Side-chain swaps in a minibinder against transmembrane protein 229B

A tryptophan near the C-terminus of transmembrane protein 229B stands out in this binding site, which otherwise mixes arginine-rich helices, nonpolar patches and a proline-rich N-terminal loop. The binder was a 66-residue minibinder with two helices. All structures and binding outcomes here were predicted by computer, and none was measured.

Target sequence: MSILQPPSPLPALCRWYLYAIHGYVCEVLFTGCWDFALHRNWKLPGVTSLWAMFLYGTCILAIERMYLRLRDRINVVLRCIVYTLWTYAWELSMGLLLRRFKACPWDYSKFRYNFMGLVTAEYALPWFFAAYLVERLVVQNTLRLRYHDGSDDGWSDPVAGAIRAARRGEKRLRAGGVSGLFKWD

Starting binder: PPSEEQKAAMRAFLAQLAELEARIQSLIAFYEARGDDDDSLYAIFDYRHDVPEVRALMASVRRMLQ

A model of the two together, with the target as the first chain:
Amino acid sequence: MSILQPPSPLPALCRWYLYAIHGYVCEVLFTGCWDFALHRNWKLPGVTSLWAMFLYGTCILAIERMYLRLRDRINVVLRCIVYTLWTYAWELSMGLLLRRFKACPWDYSKFRYNFMGLVTAEYALPWFFAAYLVERLVVQNTLRLRYHDGSDDGWSDPVAGAIRAARRGEKRLRAGGVSGLFKWD
Amino acid sequence: PPSEEQKAAMRAFLAQLAELEARIQSLIAFYEARGDDDDSLYAIFDYRHDVPEVRALMASVRRMLQ
């Protein structure tokens, strides 16, 4: 009996890119909708920076790591609080770095509870809900992605095969068959 | 309504599904014991996703037996 090795997820660089694209798209959508809500601009002009792609990709990759380590230890509400605190720390740290080079693309100085114009308390609930959506929609789906069989290391996943065979067996029994048994391995 | 032969087949299938879930749970335990390396964390994620699918199949067959 061989020891099973599950297929690896996409390489970290690929996952980083997917996370960066999700962040980029979400920022464009948010800023476009925000400008519409404030100025009734039907052109929906979303704006973002190339720095934002890097910042979102790296931030969400860290959230992926935290999810895998925390999912069995604390509930989703507490996990999202941890993600929100991480997002604030990341935003402040990278904002300070980019501001040193006059390259920081955001400025929260118009918000009442801002800190140095780099982070603002008004965003705590938005970051919390964004972190929830990131964990549930982006991270979980991305971790399930695999290259097609020929691009991975070439091993097969017998557990997945057994589950597919079990589904066929259940369908046979539902159709009035006299055997649902399946081979696995 | 299922015949007695069909009910026996459903019970045998439920036993096989329980064995599959036990195997998946043992794989999860194996990777949990290896520590917090990335490959183990990814394997645990995949197998924990598989457990509800097997349980849903068992629930479906149990409903057929009612």

Each design was made from the running best, initially the starting binder.

The first swap was Y31W in binder helix 1, where the tyrosine rested against target P6. With it, the binder was predicted to bind about as before, so Y31 stayed. The tryptophan lay against target Q5 and hydrogen-bonded to the backbone of target L4, apparently trading one hold on this loop for a comparable one.

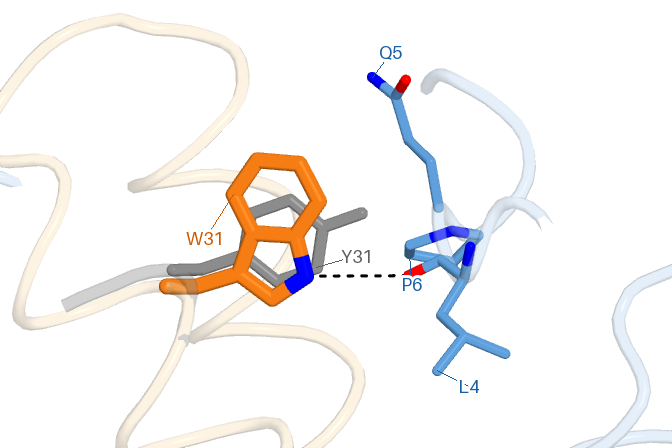
Y31W beside target L4, Q5 and P6, with the old side chain gray, the new one orange and target residues blue. In every panel, a dashed line is a polar contact in that particular model; the discussion ignores those that don't recur across predictions.

Next came R23W+R48E. Binder R23, in helix 1, touched target W184, while R48, in helix 2, lay against target R71 and formed a salt bridge with target D72. The prediction classed the pair as affinity-enhancing, and it became the running best. W23 kept the contact with target W184 and added P158 and V159, and E48 paired with target R71. An indole plausibly suits that nonpolar patch better than a charged arginine, but this design could not divide the credit between the swaps.

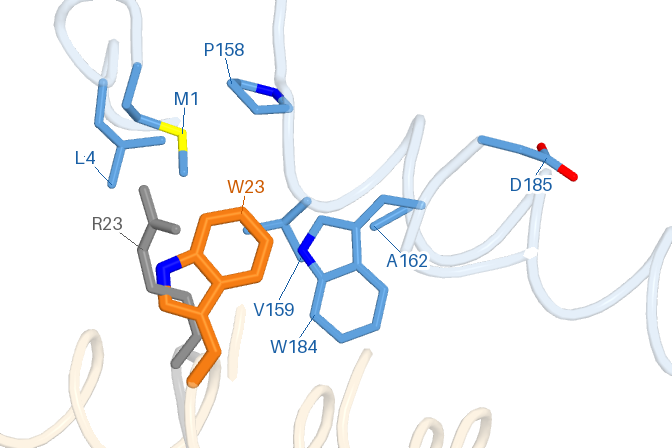
R23W among target residues including P158, V159 and W184.

D46Y changed a helix 2 aspartate that touched target P7 and formed a salt bridge with target R146, close to the like charge of target D157. Edited this way, the binder was expected to bind more strongly, and the swap was carried forward. The tyrosine settled against target P6, P7 and D157 and hydrogen-bonded to that aspartate. Covering the prolines and relieving the repulsion probably outweighed the lost salt bridge.

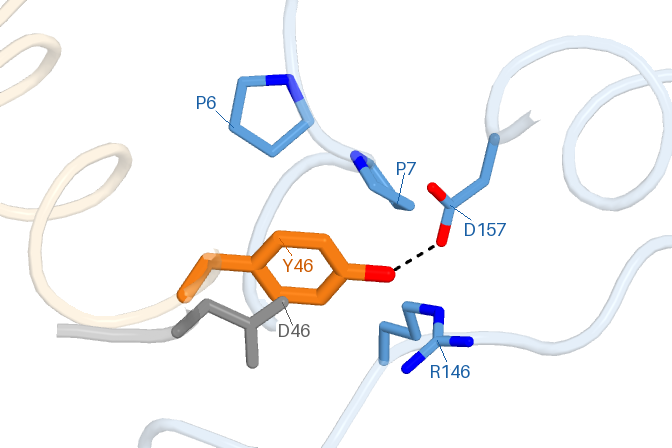
D46Y with target P6, P7, R146 and D157.

L41Q+Y46I altered that tyrosine, with its contacts to target P6, P7 and D157, along with a helix 2 leucine lying against target L68 and R69. When both entered the running best, predicted binding was essentially unchanged, and neither was kept. Q41 only grazed the leucine's partners, and I46 retained just target P7. Binder Y42 and A43 also picked up that proline, which may have compensated. The hydrogen bond to target D157 seemed dispensable in this combination.

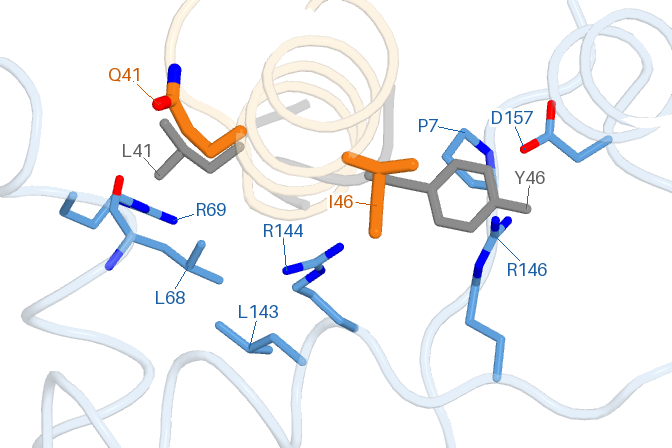
L41Q+Y46I with target residues including P7, L68, R69 and D157.

In L20I+L57G, the helix 1 leucine had nestled against target A162, F182 and W184, and the helix 2 leucine against target A166, R167 and E170. Carrying both swaps, the binder was predicted to be far weaker than the running best. I20 reached only target A162, G57 hardly met target E170, and binder L17, S60 and M64 lost packing too. Isoleucine branches closer to the backbone, while glycine removes the side chain and tends to destabilize helices, so either could have contributed.

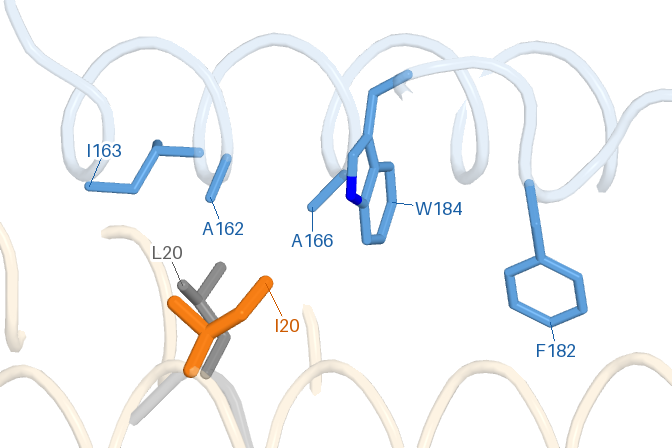
L20I with target A162, I163, A166, F182 and W184.

L41D returned to the binder leucine beside target L68 and R69. In the modelled complex, this variant bound less favorably than the running best and was dropped. The aspartate still touched target L68 and gained a salt bridge with target R69. The likely explanation is that the ion pair did not repay the cost of removing water from a carboxylate and giving up leucine's nonpolar surface.

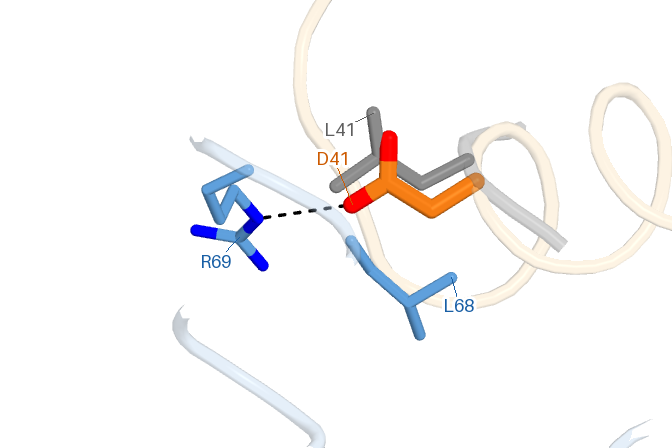
L41D next to target L68 and R69.

S26M+H49W replaced a helix 1 serine that just brushed target M1 and a helix 2 histidine resting on target R144. With these swaps in place, the binder was predicted to bind far more loosely, and the running best stood. The variant could not be placed reliably on the target, so there were no trustworthy contacts to explain the loss or assign it to either swap.

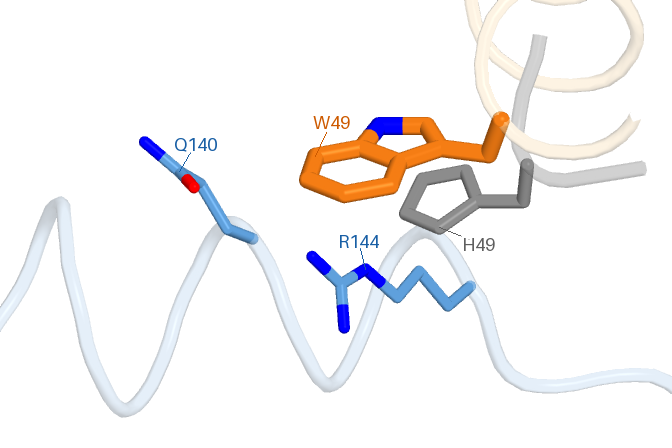
H49W with target Q140 and R144.

Y47F+D50N made two conservative changes in helix 2, where Y47 touched target P6 and V159, and D50 touched target V159 and I163. The computed verdict was strongly affinity-reducing, and the pair was discarded. No dependable binding arrangement emerged. The tyrosine hydroxyl, the aspartate charge or both may have mattered, though the earlier contacts did not show why.

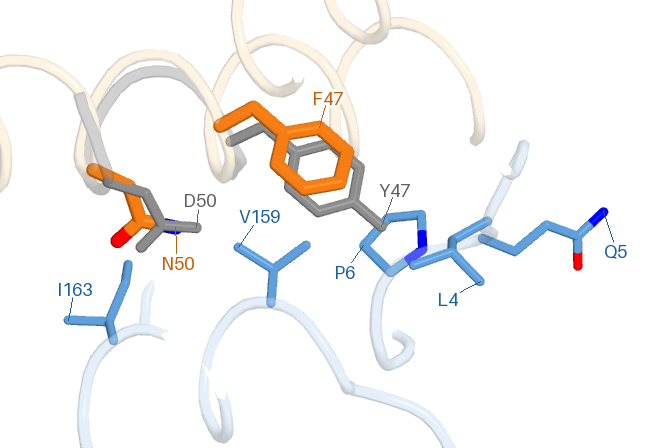
Y47F+D50N laid onto the earlier design's pose, near target P6, V159 and I163.

I24L+E48R changed a helix 1 isoleucine touching target V159 and restored the binder's original arginine at 48, where glutamate paired with target R71 but sat near target D72. So edited, the binder was expected to bind about as strongly, and the running best was retained. L24 still met target V159, while R48 paired with target D72 and sat near target R71. Either charge at 48 thus found one partner and one repulsion. This suggests that R23W drove the earlier paired gain, although the accompanying I24L leaves some doubt.

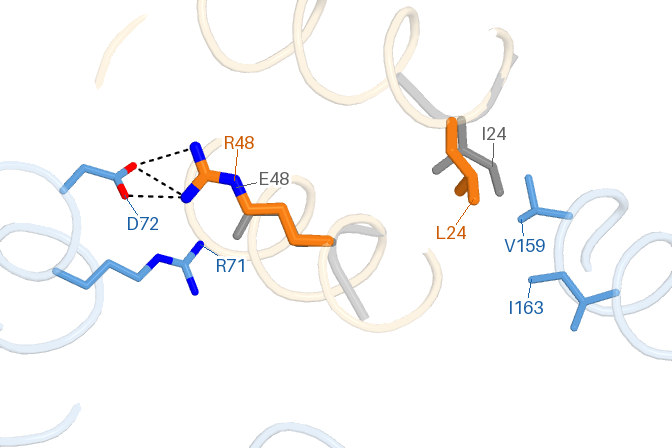
I24L+E48R with target R71, D72, V159 and I163.

Q16E+Y31L involved two helix 1 residues. Q16 lay against target L181 and F182 and hydrogen-bonded to the latter's backbone, and Y31 by now bonded to the backbone of target L4. Introducing the pair weakened predicted binding, so it was set aside. E16 preserved the glutamine's contacts, whereas L31 had no lasting contact with the target. Losing the hold on the N-terminal loop is a plausible cause, but a cost from the new charge cannot be excluded.

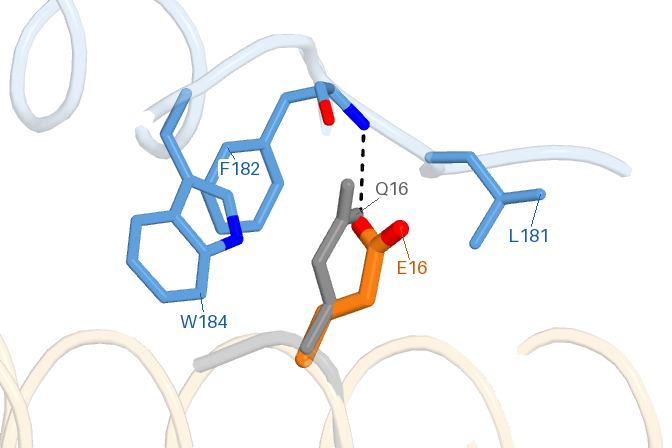
Q16E with target L181, F182 and W184.

L41M+Y46H revisited the binder leucine on target L68 and R69 and the binder tyrosine on target P6, P7 and D157. Carrying these swaps, the binder was modelled as weaker than the running best, and neither was adopted. M41 kept the same partners, and H46 touched both prolines while hydrogen-bonding to target R146 and D157. Those contacts do not explain the decline. Histidine may be too polar to cover the prolines well, or the flexible methionine may fit less well.

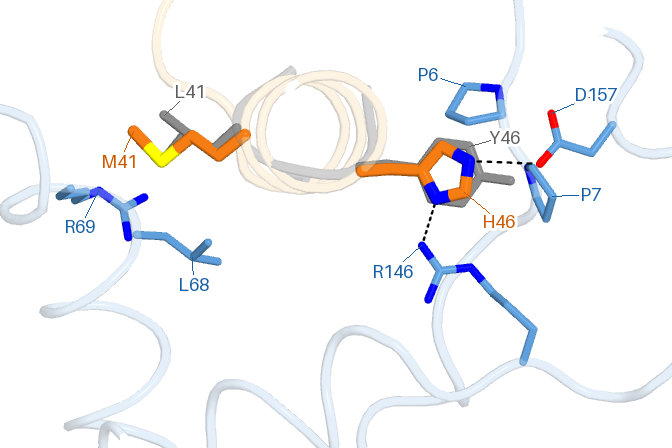
L41M+Y46H with target P6, P7, L68, R69, R146 and D157.

S26V+E53P replaced the binder serine at the fringe of target M1 and a helix 2 glutamate that formed a salt bridge with target R167. In the calculations, the variant bound far less favorably than the running best and was rejected. Its position on the target was uncertain. Proline would remove the salt bridge and could disrupt the helix, but a contribution from the valine remained possible.

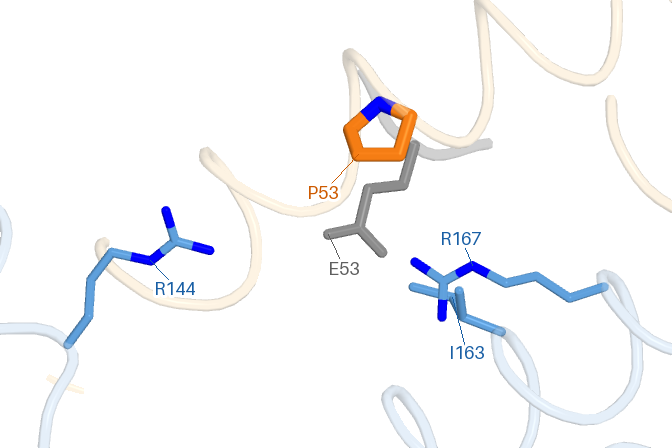
E53P laid onto the earlier design's pose, with target R144, I163 and R167.

M10L changed a helix 1 methionine that leaned on target L173. With leucine there, the binder was predicted to hold the target much as before, and M10 stayed. L10 met the same target residue, suggesting that either of these nonpolar side chains could serve.

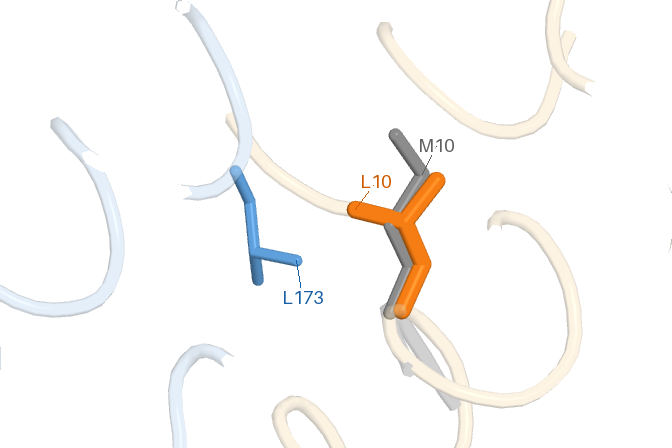
M10L beside target L173.

Y47V shortened the helix 2 tyrosine spanning target P6 and V159. The prediction placed it as strongly affinity-reducing, so Y47 was retained. The valine made no persistent target contact, and binder V54 lost its contact with target I163. Valine was probably too short to bridge these two parts of the target. Since phenylalanine had also fared badly alongside D50N, an aromatic ring alone could not be assumed sufficient.

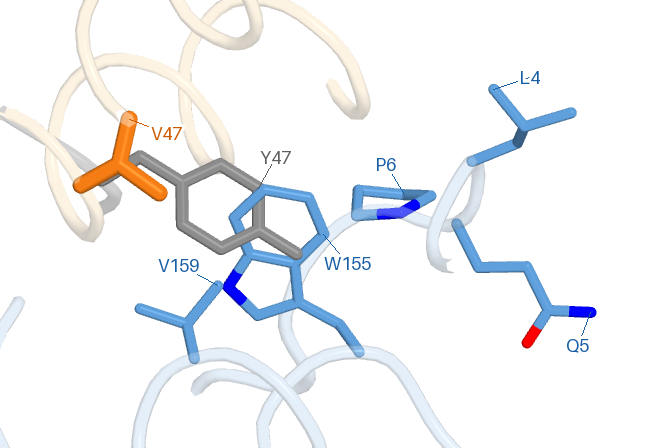
Y47V with target L4, Q5, P6, W155 and V159.

D36E+H49W changed an aspartate in the binder's connecting loop, paired with target R73, and the binder histidine on target R144. Introduced into the running best, the swaps left computed binding essentially unchanged and were not kept. E36 maintained the salt bridge, and W49 lay against the same arginine as the histidine had. Tryptophan could evidently fit here, which casts suspicion on S26M in the earlier pair, although that swap was never tested alone.

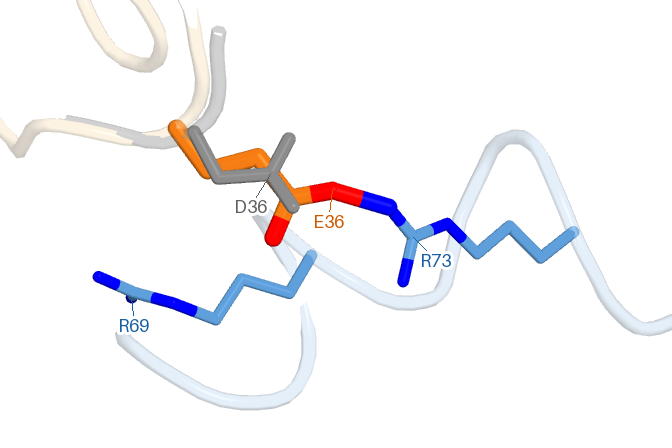
D36E with target R69 and R73.

The best design overall was R23W+D46Y+R48E, predicted to bind far better than the starting binder and with a confidently modelled interface.

Final binder: PPSEEQKAAMRAFLAQLAELEAWIQSLIAFYEARGDDDDSLYAIFYYEHDVPEVRALMASVRRMLQ

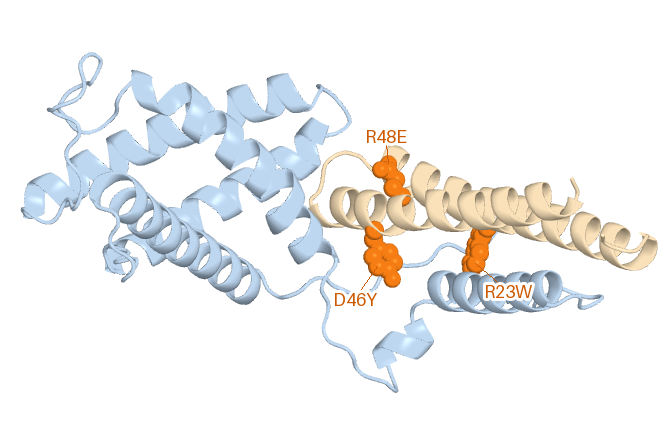
The whole final complex, with the target pale blue, the binder pale orange and the side chains from R23W+D46Y+R48E as orange spheres.

For this target, the predictions favor broad coverage of nonpolar patches. On binder helix 1, that means tryptophan at 23 against target P158, V159 and W184, with leucine at 20 beside it. On helix 2, it means tyrosine at 46 over target P6 and P7, tyrosine at 47 reaching target P6 and V159, and leucines at 41 and 57. Single swaps support the choices at 41, 46 and 47, while the others rest on paired changes. Binder F13 and F45 also sit extensively against the target but were never varied.

Acidic binder residues at 36, 38 and 53 meet target arginines, position 48 appears to accept either charge, and position 31 did equally well with tyrosine or tryptophan. The predictions argue against aspartate at binder 41 or 46, even though each can form a salt bridge, and against a short side chain at 47. With less certainty about the individual causes, they also discourage glycine or proline within helix 2 and changes to binder S26 or D50.